Substitutions in a minibinder against a MarR family regulator

A phenylalanine stands out at this site on the target, a MarR family transcriptional regulator from Bacillota: all three helices of the 78-residue starting minibinder touched it. The structures and outcomes described here were computed, and none has been tested experimentally.

Target sequence: MNFHDPNSLQHIFAQVIRLYHQRTQGLLDKVGVYPGQPFLLFALVHMNGQSQKDLAEKLNIKASTIATMVKRMEKVGLIERRQDPVDQRVSRVYITEEGKKVCEEVMKIKETISQETFCNFTEEEQLLLRRLLMQVHENLKNACRNT

Starting design: DDDDDEDEAEYFFNEIARAADEVDDIEKDAKKSGVDDDEVEEVVEKAEQEVFNSFFSFLFSFDSFESVYSSFFNYFDR

Modelled complex:
């Protein structure tokens, strides 16, 4: 009597997704990145010295949420705040050298996971895998359109 | 012609924004519950993992570092 197939495509696919997320979290833990804050760092890499109000507006998040994020990231040295010299009610946010290093390490995680996940295949196996995954992606994309 | 890529980037960033706002709400609720500061920090860190997960889903939706940065910076400058 067969109750389950642990090698079913659905089971294997779910486990691949889980392990991919788990490995990503493990790499982030090694870098020392605070979960949830990397897009603020990327915004400051793009345009340093923005006000907290401008950051909230551009990132489409609440002013209170930006204030909490900025306070926490300043405590660990990823950013620093300075009062605007003209209007002391305005707080401007600057990325530190440590914050820039974190941005670089976050981007390296993408390459690291790709290398770890897709090693031990021949070139032909990688091409076939990509073609099969593209079909899975298209099937799901079409199913999502029908909602 | 593929305008779906710009819509997908906006979707991801709006989900990240929503998750970040939810972290702030969770922190406020934990502080109101009277648990100590260490428990508040633990709850907030778990909630922030959802923001990271949304961000990394976005990051892995693109082929290269350049396309990731370009997509984020175009959204940011919109």
């Amino acid at each position: 009597m067969n109750f389950h197939d642990p090698n079913s495509l659905q089971h294997i696919f779910a486990q691949v997704i889980r392990l991919y997320h788990q490995r990503t979290q493990g790499l982030l833990d090694k870098v020392g990145v605070y979960p949830g804050q990397p897009f603020l760092l990327f915004a400051l890499v793009h345009m340093n010295g923005q006000s907290q109000k401008d950051l909230a507006e551009k990132l489409n998040i609440k002013a209170s949420t930006i204030a909490t994020m900025v306070k926490r990231m300043e405590k660990v040295g990823l950013i620093e705040r300075r009062q605007d010299p003209v209007d002391q009610r305005v707080s401007r946010v600057y990325i530190t050298e440590e914050g820039k290093k974190v941005c670089e390490e976050v981007m390296k995680i993408k390459e690291t996971i790709s290398q770890e996940t897709f090693c031990n295949f021949t070139e032909e196996e990688q091409l076939l895998l990509r073609r099969l995954l593209m079909q899975v992606h298209e099937n799901l994309k079409n199913a999502c359109r029908n909602t | 012609d593929d305008d779906d890529d710009e819509d997908e980037a906006e979707y991801f960033f709006n989900e990240i924004a929503r998750a970040a706002d939810e972290v702030d709400d969770i922190e406020k609720d934990a502080k109101k519950s009277g648990v100590d500061d260490d428990e508040v920090e633990e709850v907030v860190e778990k909630a922030e993992q959802e923001v990271f997960n949304s961000f990394f889903s976005f990051l892995f939706s693109f082929d290269s570092f350049e396309s990731v940065y370009s997509s984020f910076f175009n959204y940011f400058d919109r």

That phenylalanine was target F39. Binder helices 2 and 3 covered the surrounding surface mostly with aromatic side chains, while helix 1 offered aspartates to target K62, S64 and T65. All substitutions were in the binder, each made on the working design, the best so far.

Trial 1 changed A to R at position 20, E to A at 27 and E to Q at 45. A20 grazed target F39, I61 and T65, E27 grazed target T68, and E45 had no steady partner. The variant scored below the start. It could not be placed reliably, perhaps because arginine suited the largely nonpolar surroundings poorly.

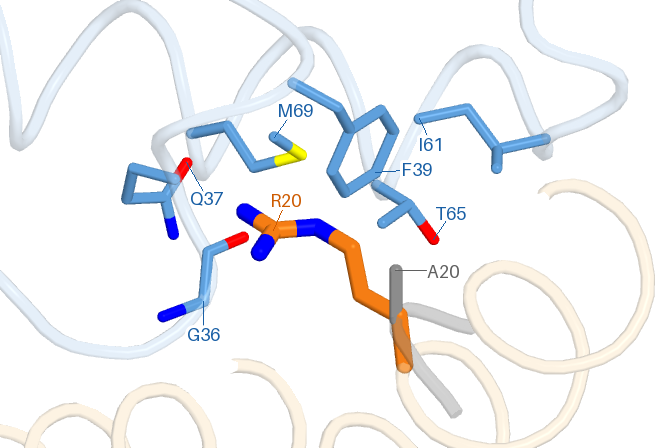
A to R at position 20, overlaid on the earlier pose, with the old side chain gray, the new orange, and target residues including F39 and I61 blue. Only one of the repeated predictions is pictured each time, with dashes for its possible hydrogen bonds; only those that persist from model to model count as bonds in the text.

Trial 2 changed D to K at position 21, which hydrogen-bonded to target T65 and the K62 backbone, and F to L at 65, which touched target M107. This was predicted to impair binding. No dependable pose emerged; lysine probably forfeited those hydrogen bonds and repelled K62.

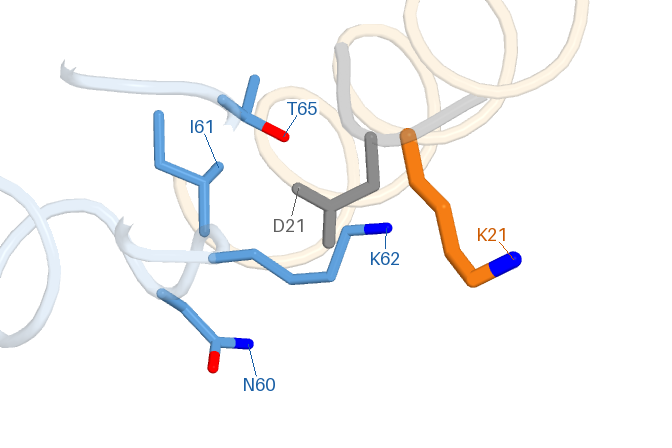
D to K at position 21, overlaid near target K62 and T65.

Trial 3 changed E to T at position 48, salt-bridged to target R72, and F to P at 62, whose backbone hydrogen-bonded to target K110. A predicted loss followed. Placement was uncertain, possibly because threonine removed the charge or proline distorted the loop.

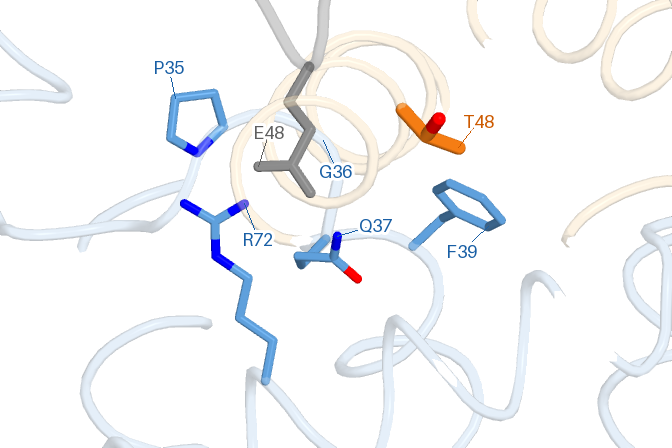
E to T at position 48, overlaid near target P35 and R72.

Trial 4 changed Q to K at position 49, which brushed target Q25 and P35, and F to R at 52, which lay against target L28, V33, Y34, P35 and P38. The pair was predicted to improve binding and became the working design. Both new residues formed salt bridges with target D29, a likely source of the gain, while arginine's long side chain still touched L28 and P38.

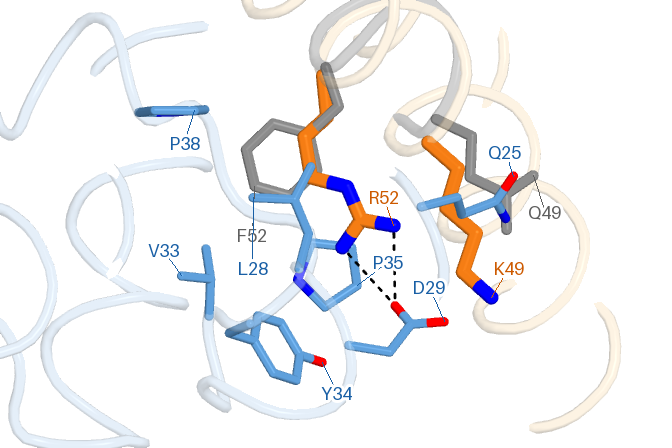
F to R at position 52 and Q to K at 49, near target L28 and D29.

Trial 5 changed E to D at position 27, now salt-bridged to target R72, and E to R at 41, which lacked a steady contact. It scored far below the working design, with no reliable pose. Aspartate may have fallen short of R72, and the added arginine may have repelled it.

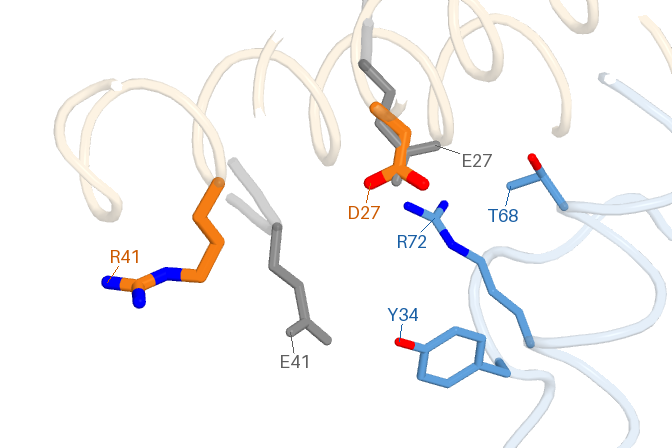
E to D at position 27 and E to R at 41, overlaid near target R72.

Trial 6 changed D to H at position 24, F to T at 56 and F to M at 76. D24 hydrogen-bonded to target S64, T65 and T68; F56 touched target L28, P38 and V106; F76 nestled among target A43, H46, L59 and their neighbors. The result was a predicted loss. Histidine hydrogen-bonded only to S64, threonine touched only target T24, and methionine covered less surface, so any of them could have contributed.

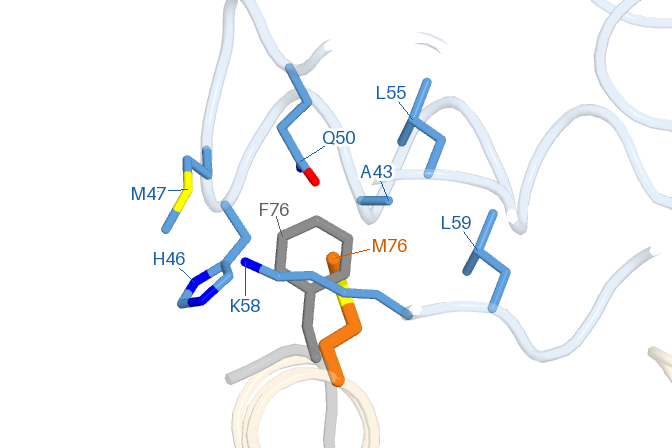
F to M at position 76, near target A43, H46 and K58.

Trial 7 changed D to L at position 25, salt-bridged to target K62, and F to W at 56, seated against target L28, P38 and V106. Predicted binding was greatly impaired. The pose was unresolved; leucine could not keep the salt bridge, and tryptophan may have been too bulky.

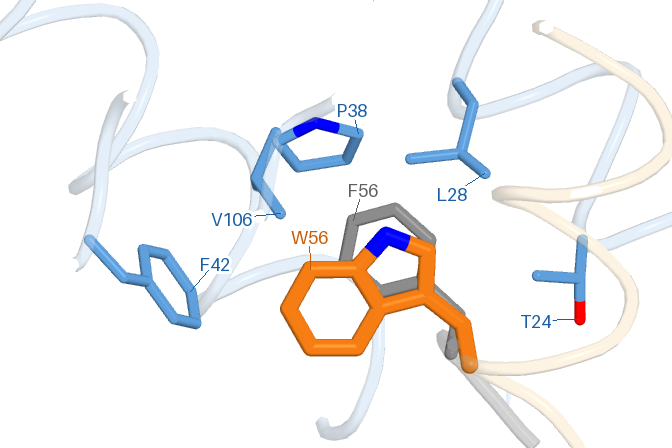
F to W at position 56, overlaid near target L28 and V106.

Trial 8 changed R to L at position 52, paired with target D29, and D to P at 77, hydrogen-bonded to target H46. The predicted loss was large, and no trustworthy pose remained. Losing the charge pair or disturbing the end of helix 3 could explain it.

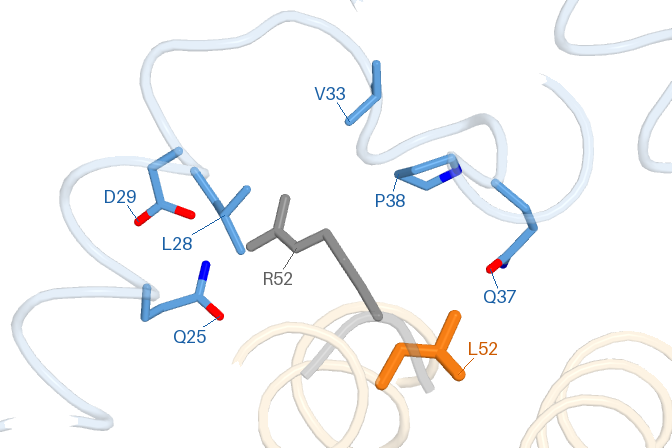
R to L at position 52, near target L28 and D29.

Trial 9 changed A to W at position 17, D to G at 24 and F to Y at 55. A17 touched target N60, D24 bonded to target S64, T65 and T68, and F55 met target P38, F39 and F42. This scored far below the working design and could not be placed with confidence. Crowding, lost hydrogen bonds and a buried hydroxyl were all plausible causes.

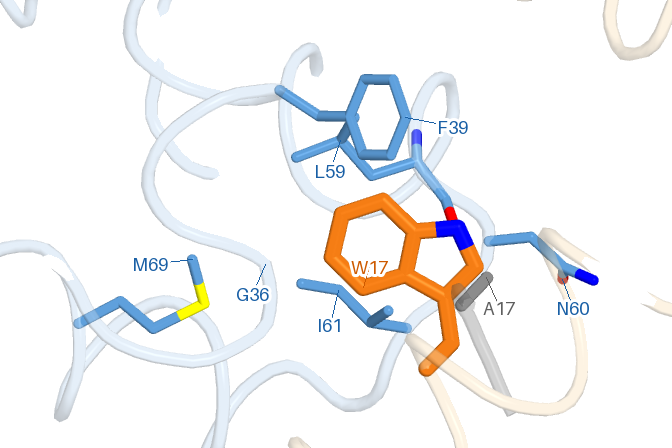
A to W at position 17, near target F39, N60 and I61.

Trial 10 changed N to S at position 53, beside target Q25, and V to W at 68, against target M107. It brought a large predicted loss. With no reliable pose, the cause was unclear, though tryptophan may not have fitted.

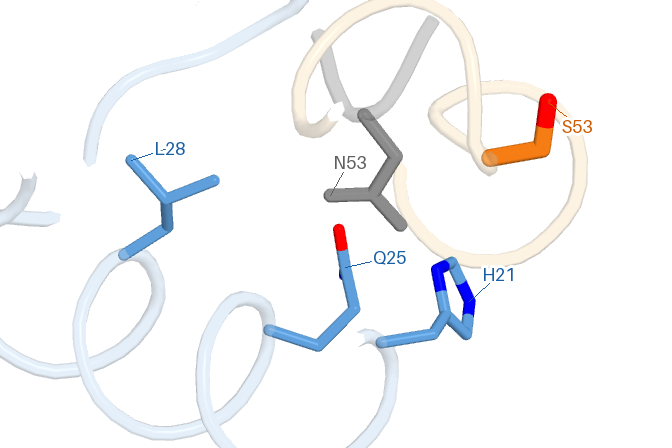
N to S at position 53, near target H21 and Q25.

Trial 11 changed I to T at position 16, against target F39, and F to M at 76, among target A43, H46, K58 and L59. It scored above the working design, and both substitutions were kept. T16 still touched F39, M76 met target A43, M47 and K58, and binder E41 gained a salt bridge to target R72. Methionine thus seemed acceptable here, pointing to the other substitutions in trial 6.

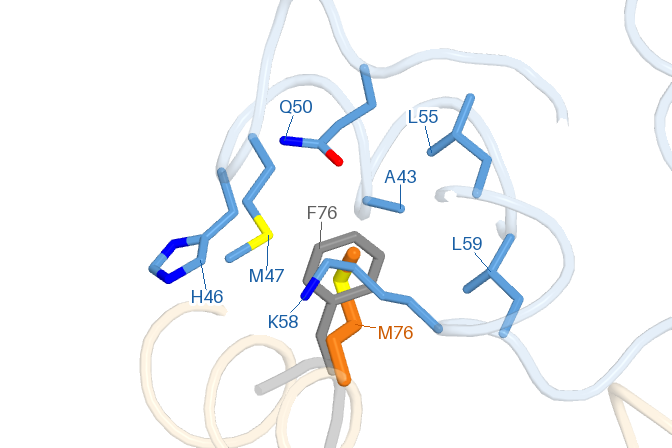
F to M at position 76, near target A43, M47 and K58.

Trial 12 changed A to Y at position 20, D to Q at 21 and F to V at 55. A20 grazed target I61 and T65, D21 bonded to target K62 and T65, and F55 covered target P38, F39 and F42. The set was predicted to impair binding severely and left the pose uncertain. Tyrosine may have been too large, valine too small, or glutamine a poor replacement for the acid.

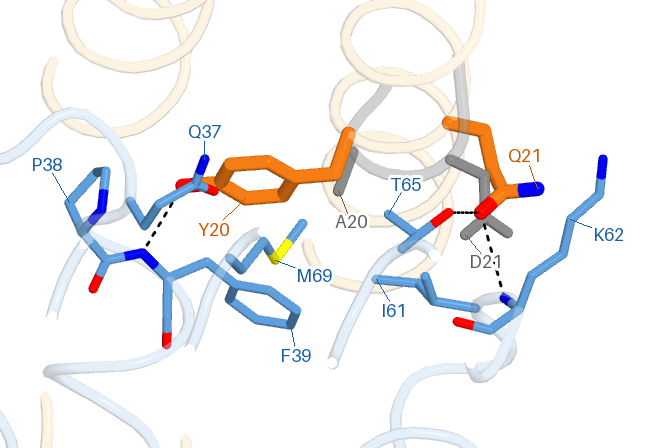
A to Y at position 20 and D to Q at 21, near target I61, K62 and T65.

Trial 13 changed F to A at position 65, F to I at 72 and F to A at 73. F65 touched target M107, F72 met target F39, F42, A43 and L59, and F73 touched target H46. A predicted gain carried all three forward. The smaller residues still reached M107, F42, A43 and H46, and binder N14 gained a hydrogen bond to target N60. Less bulk perhaps let the helices settle better.

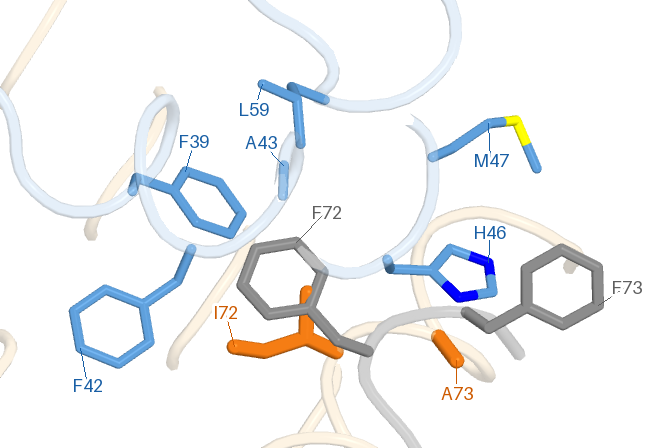
F to I at position 72 and F to A at 73, near target F42, A43 and H46.

Trial 14 changed E to Y at positions 27 and 41, and M to D at 76. E27 paired with target R72, E41 only brushed it, and M76 lay among target A43, H46, M47, K58 and L59. The variant scored far below the working design. In a shifted pose, Y27 touched target T68, while Y41 and D76 had no steady partners. Losing both the salt bridge and the nonpolar packing probably mattered.

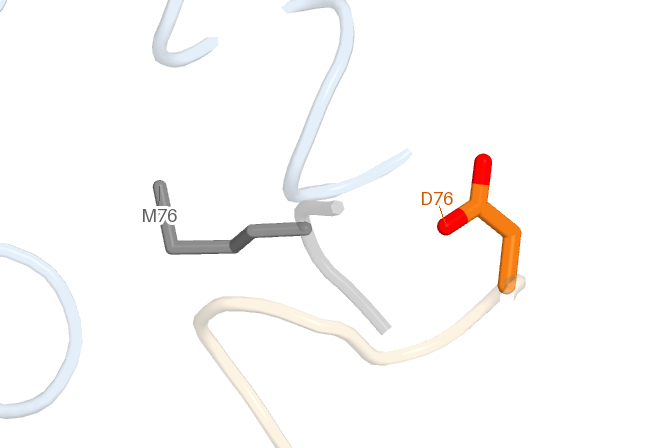
M to D at position 76, with the old binder overlaid on the new pose.

Trial 15 changed A to I at position 20, V to A at 68 and D to N at 77. All made only glancing contacts, including target I61, M107 and H46 respectively. The combination was predicted to improve binding and became the working design. The pose shifted: I20 packed against target G36, F39, I61 and M69, A68 met target F42, and N77 stayed peripheral. Filling the nonpolar space at position 20 was a likely reason, though it was never tested alone.

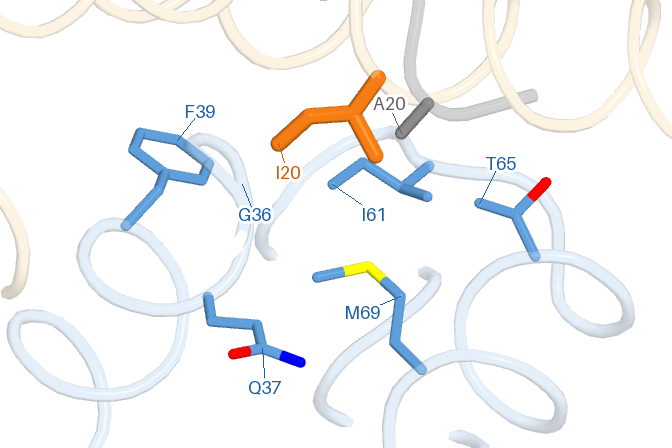
A to I at position 20, near target G36, F39, I61 and M69.

Trial 16 changed A to L at position 17, against target F39 and I61, and V to E at 51, against target P35. A large predicted loss resulted. L17 added target L59 and E51 hydrogen-bonded to the target G36 backbone, but binder F13 and R52 lost contacts. Crowding or burial of a charge may have outweighed the additions.

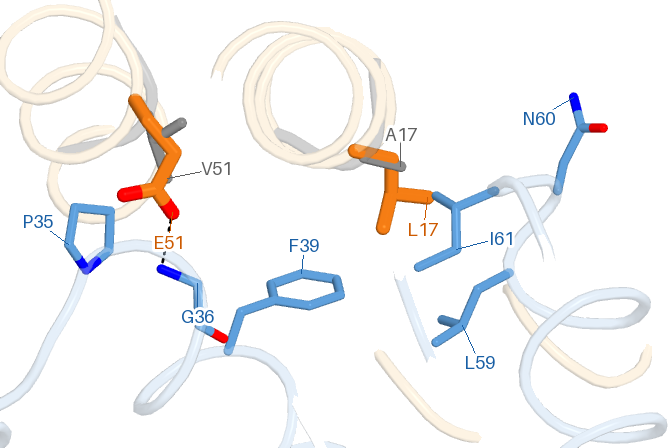
A to L at position 17 and V to E at 51, near target P35, G36 and F39.

Trial 17 changed F to M at position 56, against target T24, L28, V106 and I109, and Y to F at 75, which skimmed target K58. Predicted binding was essentially unchanged, so the working design stayed. M56 touched target T24, L28 and K110, suggesting that a flexible hydrophobic chain could stand in for the ring.

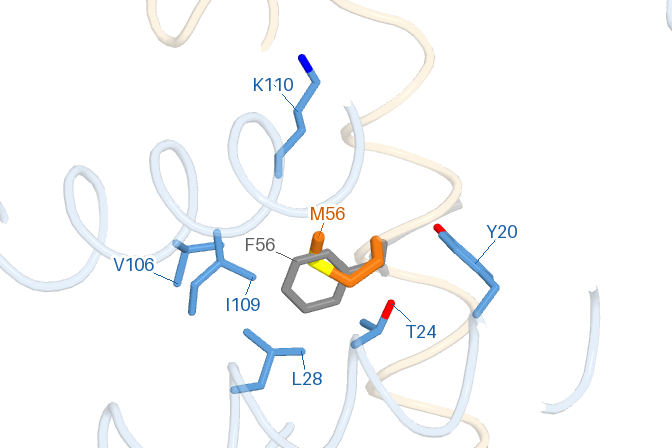
F to M at position 56, near target T24, L28 and K110.

Trial 18 changed D to N at position 24, D to Y at 25 and D to G at 63. These aspartates respectively hydrogen-bonded to target T65, paired with target K62 and grazed target K110. The variant scored far below the working design. The pose moved, N24 only brushed target T68, and the other two had no steady contact, suggesting that the acids had helped position the binder.

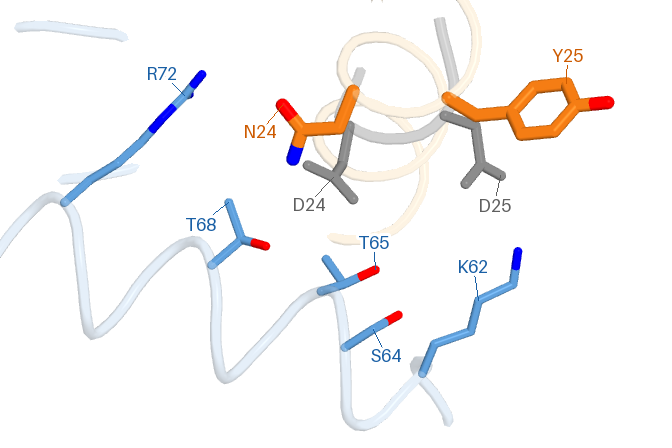
D to N at position 24 and D to Y at 25, near target K62 and T65.

The best design came from trial 15, retained the substitutions of trials 4, 11 and 13, and scored far above the start, with a confidently predicted interface.

Final design: DDDDDEDEAEYFFNETARAIDEVDDIEKDAKKSGVDDDEVEEVVEKAEKEVRNSFFSFLFSFDSAESAYSSIANYMNR

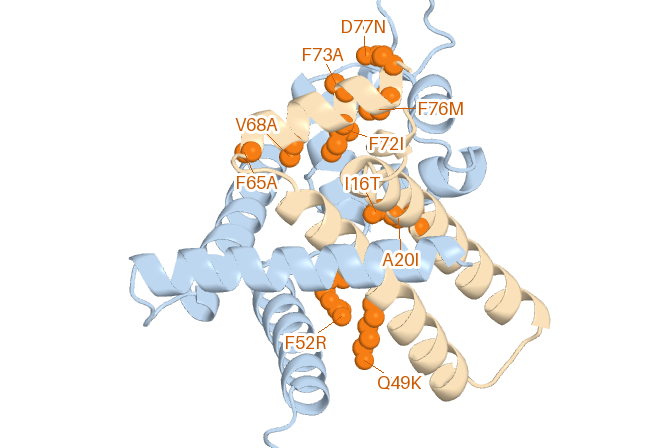
The final complex, with the target pale blue, the binder pale orange and side chains that differ from the start as orange spheres.

Overall, the predictions favored a fitted hydrophobic center around target F39 and F42: in the binder, a small residue at position 17, isoleucine at 20 and phenylalanine at 55. Phenylalanine or methionine served at 56 and 76, and helix 3 accepted smaller side chains at 65, 68, 72 and 73. Beside this center they favored acids at binder positions 21, 24, 25 and 27, facing target K62, T65 and R72. Lysine at 49 and arginine at 52 were favored together, although their salt bridges to target D29 were absent from the final model, where R52 packed against target T24, Q25, L28 and P35.

The predictions argued against removing those acids, placing very large side chains at binder positions 17, 20, 56 or 68, and introducing charge at 20, 51 or 76. Every trial combined substitutions, so each of these preferences remains an inference.